Designing a small protein binder for a Bacillales cupin

The target is a cupin from Bacillales, or possibly one domain of it: MQIVNFGKAAGNEINNYDSILSTYSKIMKTEEPTNIGLIHIEKGGVVGYHQAPVPQLFVVVNGEGWVEGEDKKKVYLKSGEGVFWNKGEGHLSGSDEGLTALVIQSEELKV

The starting design is a 64-residue minibinder: GLIYVSSPDGMEIVIEDLEDEKGEYTSINVYAYDLDEADLVMDILEQVYSKNGAKRIESEIIKK

A model of the two together, with the target as the first chain:
Amino acid sequence: MQIVNFGKAAGNEINNYDSILSTYSKIMKTEEPTNIGLIHIEKGGVVGYHQAPVPQLFVVVNGEGWVEGEDKKKVYLKSGEGVFWNKGEGHLSGSDEGLTALVIQSEELKV
Amino acid sequence: GLIYVSSPDGMEIVIEDLEDEKGEYTSINVYAYDLDEADLVMDILEQVYSKNGAKRIESEIIKK
Repeated sequence: MQIVNFGKAAGNEINNYDSILSTYSKIMKTEEPTNIGLIHIEKGGVVGYHQAPVPQLFVVVNGEGWVEGEDKKKVYLKSGEGVFWNKGEGHLSGSDEGLTALVIQSEELKV
Repeated sequence: GLIYVSSPDGMEIVIEDLEDEKGEYTSINVYAYDLDEADLVMDILEQVYSKNGAKRIESEIIKK
């Protein structure tokens, strides 16, 4: 699990994802290997533990929350901050107050 | 290709591979009510696409 930061002051690198209480805005009907989505985690919501099927970037774009990797250690994220998970990495995310995050998934994704 | 994302909060993201007289480019359009959120989404998308091989990106945020 790699922590990244898109905050303008800190300036650097980006990550992310997945929800229980939220509406995943879908879509993808391209032949492209890239999937992009917006995840909304409502107050007290959790995206259950699972492995990343492909490299995955999760970046908070509104609100704040937390993520856990395979070590089960919470890392708190605010807007502009995120995580990158390699293929196969187990992860969990949630928010006490609610968040919106941008998810990007691609087999060759680089951050 | 074409990527379309929409959310219940009304943000829409359209990403297309296009071509004009200058050649191929990636078009990124974000439609949103919350322009601060849209700015951050666009910044992330531009950085990610650039690191993943996009040479030319044309982008626009449209306030809904």

The site is a largely nonpolar stretch of the target's strands, including Ile36, Leu38, Val59, Val61, Leu102 and Ile104, bordered by loop residues such as Phe6, Gly80 and Leu109 to Val111. The binder meets it with two strands and a helix. The strands rest against the target's Ile36, Gly37 and Leu38, while the helix runs from the target's Val61 and Asn62 across to its C-terminal residues.

All the structures and effects described here come from computer prediction, and none is measured. Each variant is made from the best design so far and compared with it, beginning with the starting design.

1. The first substitution is Leu40 to Lys, in the binder's helix, where the leucine lies against the target's Val61, Ser79 and Gly80. Swapped into the starting design, it severely impairs predicted binding, and no reliable bound arrangement emerges. The likely trouble is that lysine brings a charge to a spot that suits a compact, nonpolar side chain. Leu40 stays.

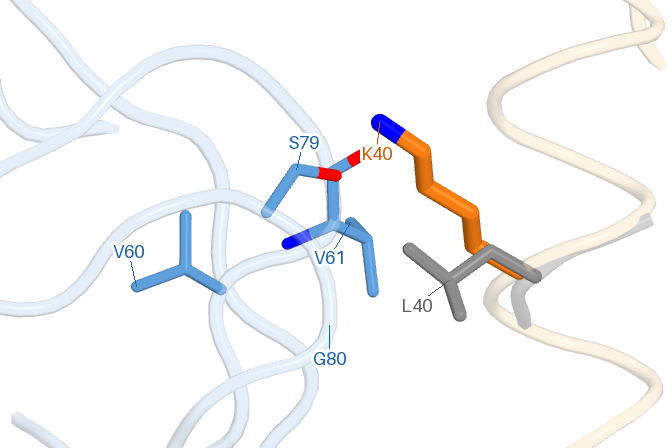
Leu40 to Lys, laid onto the earlier pose near the target's Val61, Ser79 and Gly80, with the old side chain gray, the new one orange and target residues blue. The close-ups each come from a single predicted structure, whose polar contacts are dashed; only those that persist from model to model count as bonds in the text.

2. This variant combines Leu2 to Ser and Ile44 to Asp. Leu2, on the binder's first strand, has no consistent target contact, while Ile44, in the helix, nestles among the target's Phe6, Val59 and Leu102. When you put both into the binder, predicted affinity falls steeply, and the binder's placement becomes uncertain. Aspartate is the natural suspect, since burying a carboxylate among hydrocarbons costs it its water and offers nothing in return. The serine could contribute too, and neither substitution is kept.

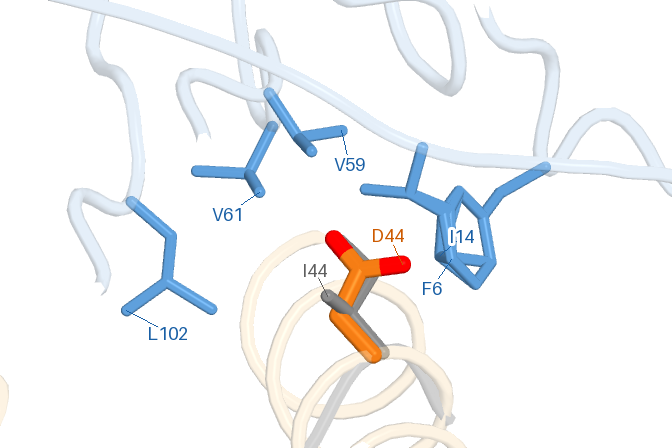
Ile44 to Asp, laid onto the earlier pose, with the target's Phe6, Val59 and Leu102.

3. Next is Ile3 to Phe, on the first strand, where the isoleucine touches the target's Ile36. Relative to the best design so far, this makes a poorer binder in the prediction. The binder shifts, and the ring meets the target's Thr34 instead of Ile36. The binder's Lys51 gains contact with the target's Lys110, but its Glu37 loses a hydrogen bond to the target's Asn62. The ring probably cannot reproduce isoleucine's fit, and it is dropped.

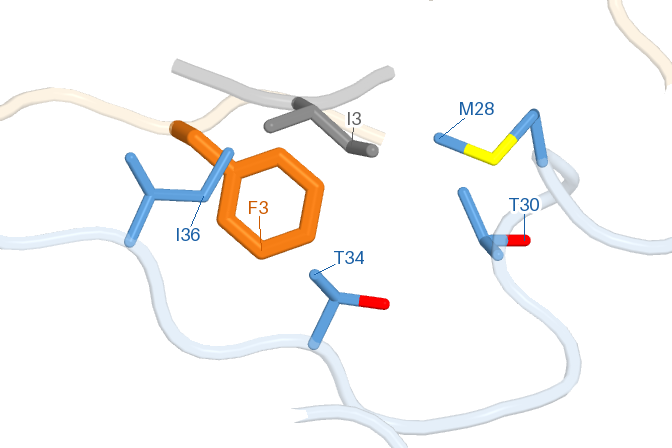
Ile3 to Phe, with the target's Met28, Thr34 and Ile36.

4. The same position now gets Ile3 to Val, shortening the side chain that meets the target's Ile36 by one carbon. When this is introduced, predicted binding is weakened. Valine still reaches Ile36, though the binder again shifts. With a larger and a smaller residue both doing worse, the position seems to favor isoleucine's particular size and shape, so Ile3 remains.

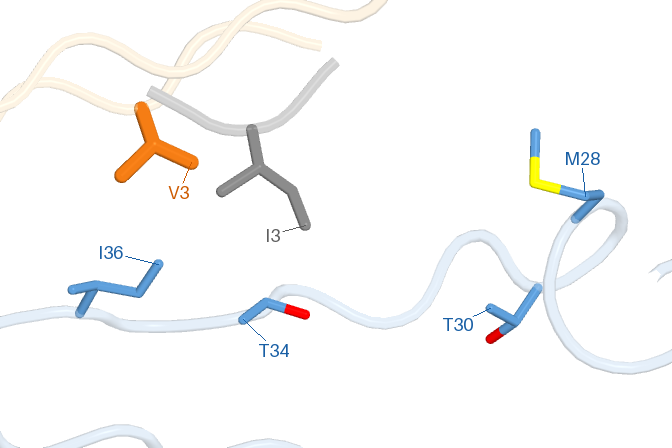
Ile3 to Val, with the target's Met28, Thr34 and Ile36.

5. Glu37 to Val changes a residue early in the binder's helix, which leans on the target's Val61 and hydrogen bonds to its Asn62. Predicted affinity following this substitution turns out higher. The binder adjusts its position, and valine sits against both Val61 and Asn62. A short nonpolar side chain plausibly covers this patch better than a charged one, and a hydrogen bond that competes with water may be little to give up. Val37 is carried forward.

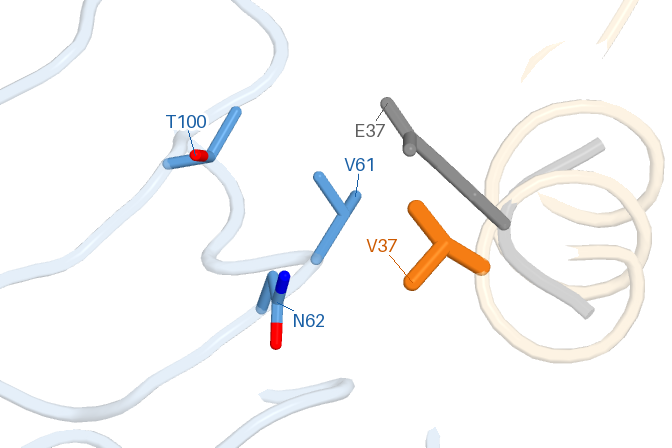
Glu37 to Val, with the target's Val61 and Asn62.

6. Asp9 to Glu lengthens a binder loop residue that lies near the target's Asp18, another negative charge. Swapped into the best design so far, it impairs modelled binding. The glutamate only grazes the target's Ser19, and a salt bridge between the binder's Asp43 and the target's Lys8 disappears. The substitution keeps the charge and gains little contact, though that does not fully explain the decline. Asp9 stays.

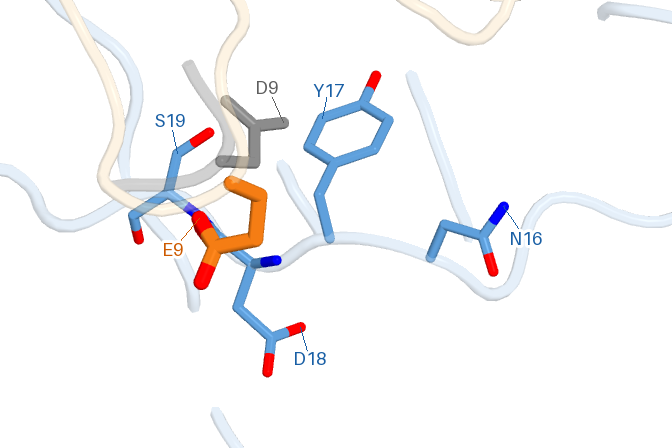
Asp9 to Glu, with the target's Tyr17, Asp18 and Ser19.

7. Ser7 to Tyr replaces a small residue on the binder's first strand that lies against the target's Leu38. When you put the tyrosine in, predicted affinity drops sharply, and there is no dependable picture of the complex. Crowding is a reasonable guess, since a strand running close to the target may leave room for serine but not for a ring. The serine is retained.

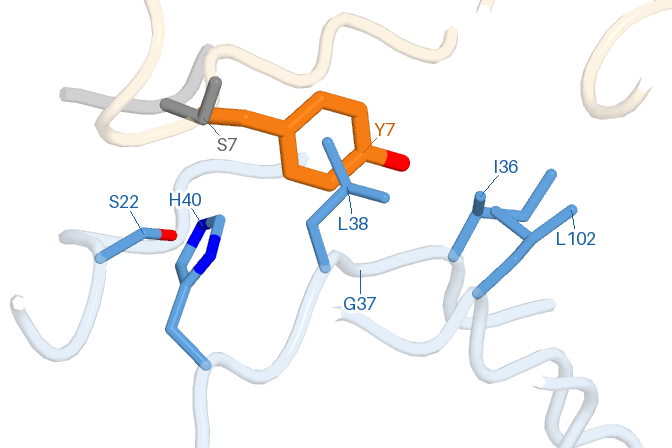
Ser7 to Tyr, laid onto the earlier pose, with the target's Ser22, Leu38 and His40.

8. Two neighbors in the binder's helix change together, Asp36 to Ala and Val37 to Leu. Asp36 has no regular target contact, and Val37 touches the target's Val61 and Asn62. The pair makes a much poorer predicted binder. The binder moves, Leu37 keeps Val61 but loses Asn62, and Ala36 makes no lasting contact. The binder's Asp43 also loses its salt bridge to the target's Lys8. Leucine may be too long here, or the aspartate may help stabilize the start of the helix. This variant cannot tell those apart, and both substitutions are discarded.

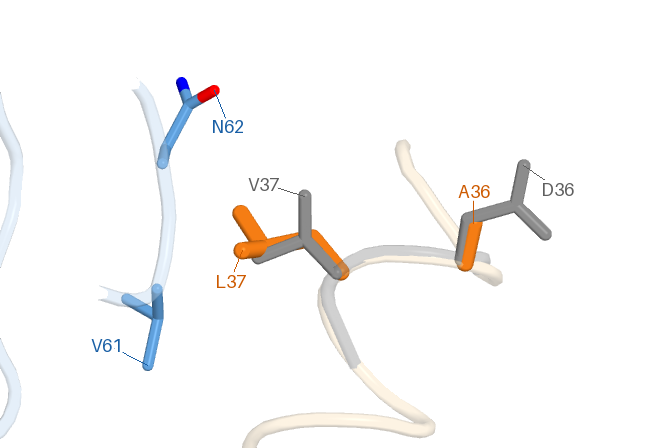
Val37 to Leu and Asp36 to Ala, with the old binder laid onto the new pose beside the target's Val61 and Asn62.

9. Pro8 to Asn alters the loop after the binder's first strand, where proline touches the target's Ile20 and Ser22. When it is introduced, computed binding is weakened. Asparagine contacts the target's His40 instead, and the salt bridge from the binder's Asp43 to the target's Lys8 is lost. Proline offers a nonpolar ring and a stiff backbone, and either could help seat this loop. Pro8 stays.

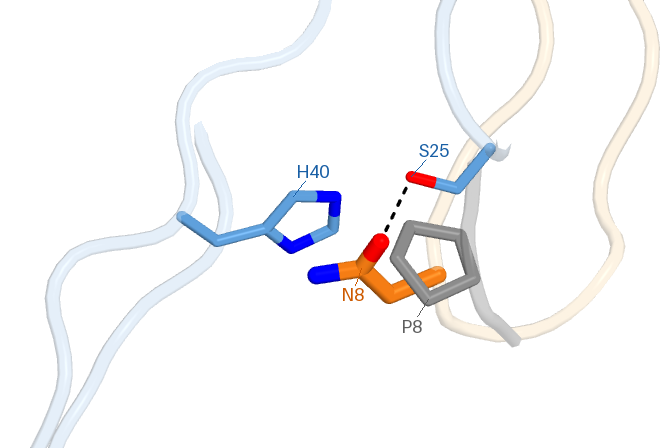
Pro8 to Asn, with the old binder laid onto the new pose beside the target's Ser25 and His40.

10. This variant pairs Ile44 to Leu with Tyr49 to Gln, both in the binder's helix. Ile44 meets the target's Phe6, Val59 and Leu102, and Tyr49 lies on the target's Ile36. Predicted affinity turns out far lower, with no trustworthy binding position. Leucine is as nonpolar as isoleucine but branches differently, while glutamine trades an aromatic ring for a polar amide. Either could spoil the packing, and neither is kept.

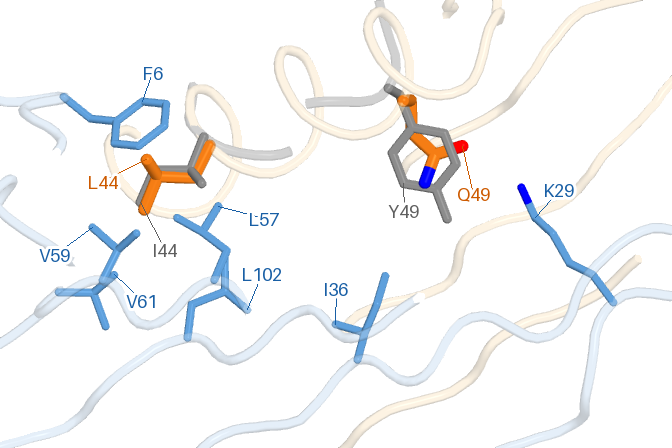
Ile44 to Leu and Tyr49 to Gln, laid onto the earlier pose, with the target's Phe6, Ile36, Val59 and Leu102.

11. Asp34 to Trp comes with Leu40 to Tyr. Asp34, in the loop before the binder's helix, has no steady partner on the target, whereas Leu40 sits by the target's Val61, Ser79 and Gly80. Together the substitutions greatly impair predicted binding, and the complex cannot be modelled with confidence. Tyrosine may be too bulky for the leucine's place, although the tryptophan could share the blame. Both original residues remain.

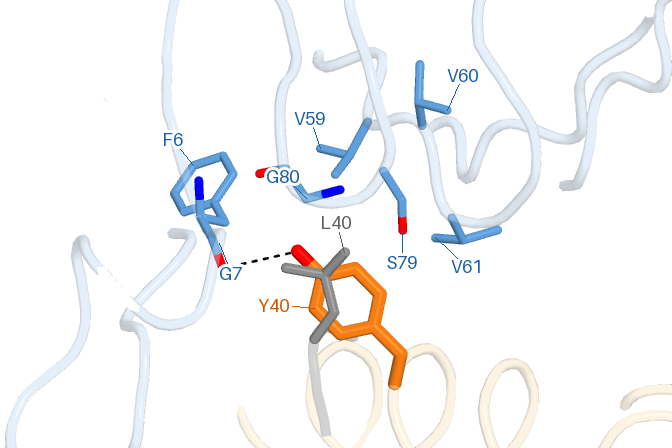
Leu40 to Tyr, with the target's Phe6, Val61, Ser79 and Gly80.

12. Leu45 to Gly removes a side chain of the binder's helix that touches the target's Leu102. When you make this substitution, expected affinity falls a long way, and the binder finds no convincing placement. Glycine leaves a gap in the nonpolar contact and also tends to destabilize helices, so both interface and fold may suffer. Leu45 is retained.

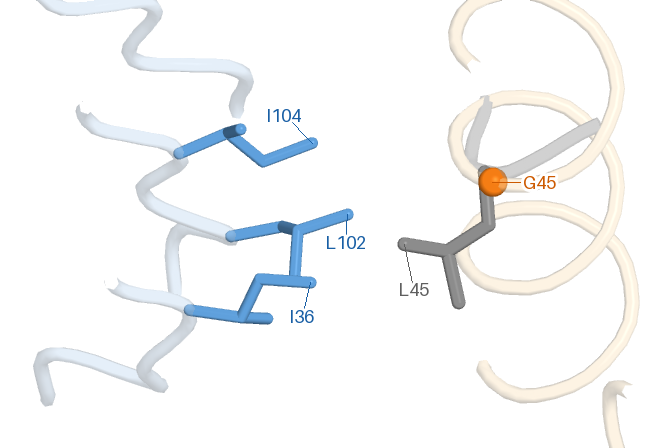
Leu45 to Gly, laid onto the earlier pose, with the target's Ile36, Leu102 and Ile104.

13. Asp17 to Tyr changes a residue on the binder's second strand that makes no consistent contact with the target. Relative to the best design so far, the variant is predicted to be a far poorer binder, and its bound position is unresolved. The contacts do not explain this result. Asp17 stays.

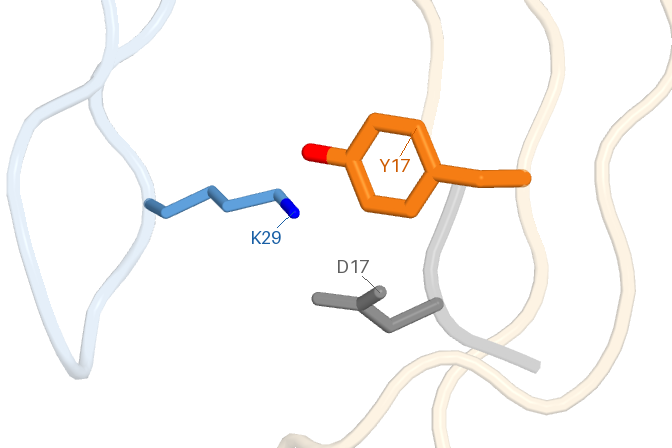
Asp17 to Tyr, laid onto the earlier pose, with the target's Lys29.

14. Tyr49 to Phe removes the hydroxyl from the ring on the binder's helix that lies against the target's Ile36. When it is introduced, predicted binding is improved. The binder shifts, and the ring keeps its contact with Ile36. A plain ring probably suits this nonpolar surface because it has no hydroxyl needing a partner. The gain comes despite losing the salt bridge between the binder's Asp43 and the target's Lys8, which suggests that bridge is dispensable. Phe49 joins Val37 in the best design so far.

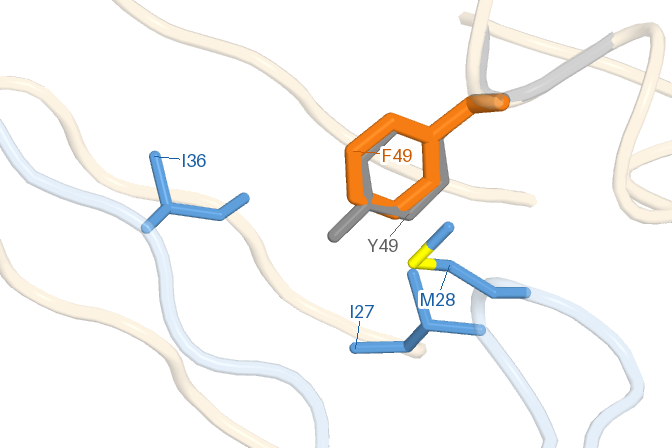
Tyr49 to Phe, with the old binder laid onto the new pose beside the target's Ile27, Met28 and Ile36.

15. Ser50 to Arg is combined with Ala54 to Val. Ser50, in the binder's helix, has no regular target contact, and Ala54, in the following loop, brushes the target's Ile27. Predicted affinity following the pair turns out higher. Arg50 likewise has no steady partner, while Val54 lightly touches the target's Ile27, Met28 and Lys29, and the binder's Ile13 regains contact with the target's Leu38. Valine may fill the edge of the interface a little better, and arginine may favor the helix, but neither can be credited alone. Both are carried forward.

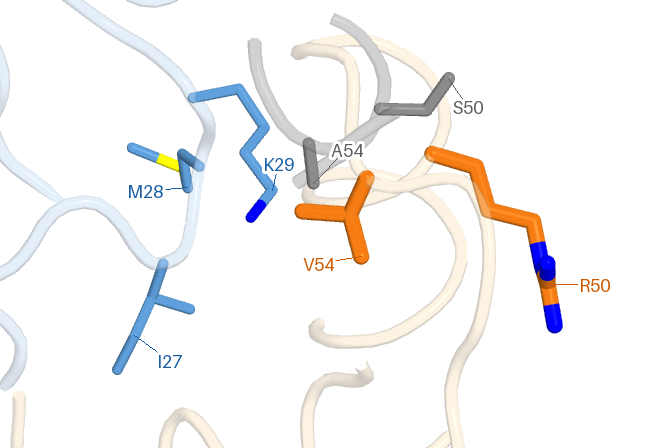
Ala54 to Val and Ser50 to Arg, with the target's Ile27, Met28 and Lys29.

16. Leu40 to Trp changes the binder's helix where the leucine now touches the target's Val61 and Gly80. Swapped into the best design so far, it severely impairs predicted binding and leaves no credible bound arrangement. Tryptophan is largely nonpolar, so its size and shape are the likely problem. Together with the lysine and tyrosine variants, this suggests a snug space suited to leucine, which stays.

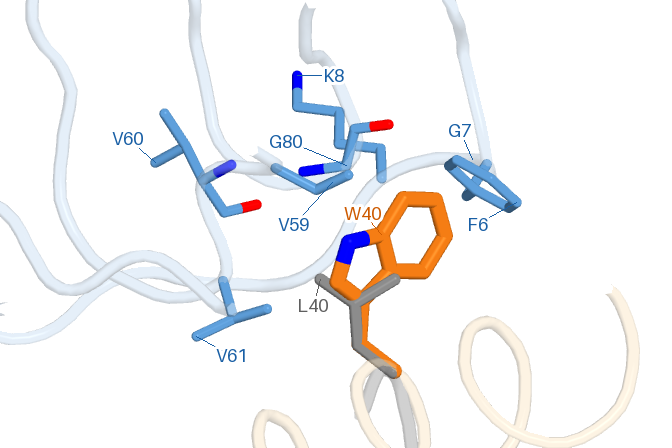
Leu40 to Trp, laid onto the earlier pose, with the target's Phe6, Val59, Val61 and Gly80.

The best design overall is variant 15, which carries Glu37 to Val, Tyr49 to Phe, Ser50 to Arg and Ala54 to Val. It is predicted to bind far better than the starting design, and its interface is modelled with confidence.

Its sequence is: GLIYVSSPDGMEIVIEDLEDEKGEYTSINVYAYDLDVADLVMDILEQVFRKNGVKRIESEIIKK

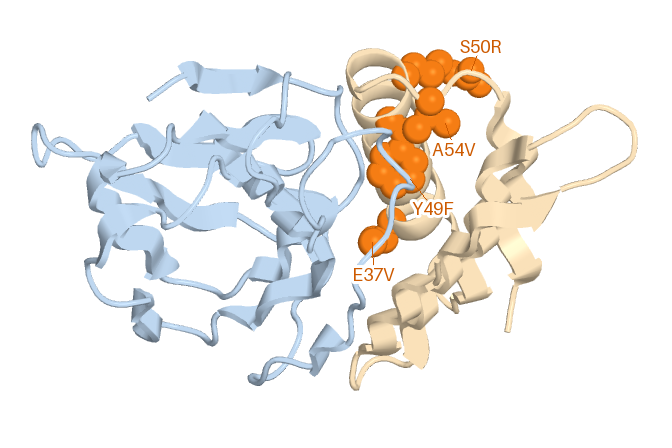
The whole final complex, with the target pale blue, the binder pale orange and the side chains that differ from the start as orange spheres.

For this target, the predictions favor a binder helix with a closely fitted nonpolar face. Val37, Leu40 and Val41 cover the target's Val61, with a small branched residue favored at 37 and leucine at 40. The binder's Ile44, Leu45 and Val48 supply aliphatic side chains to the patch formed by the target's Phe6, Val59, Leu102 and Ile104. Position 49 does best with phenylalanine, which in the final model touches the target's Ile27, Met28 and Ile36. At the helix's end, Asn52 hydrogen bonds to the backbone of the target's Lys110, though no variant tests it.

On the binder's strands, the predictions favor isoleucine at 3 against the target's Ile36, with Val5, Met11 and Ile13 covering the target's Leu38. They also favor keeping Ser7, Pro8, Asp9 and Asp17, and adopting Arg50 and Val54 as a pair. They argue against charge in the middle of the nonpolar face, large rings at binder positions 3, 7 and 40, and glycine at 45. The modelled gains come from modest refinements of fit, even at the cost of a hydrogen bond or a salt bridge.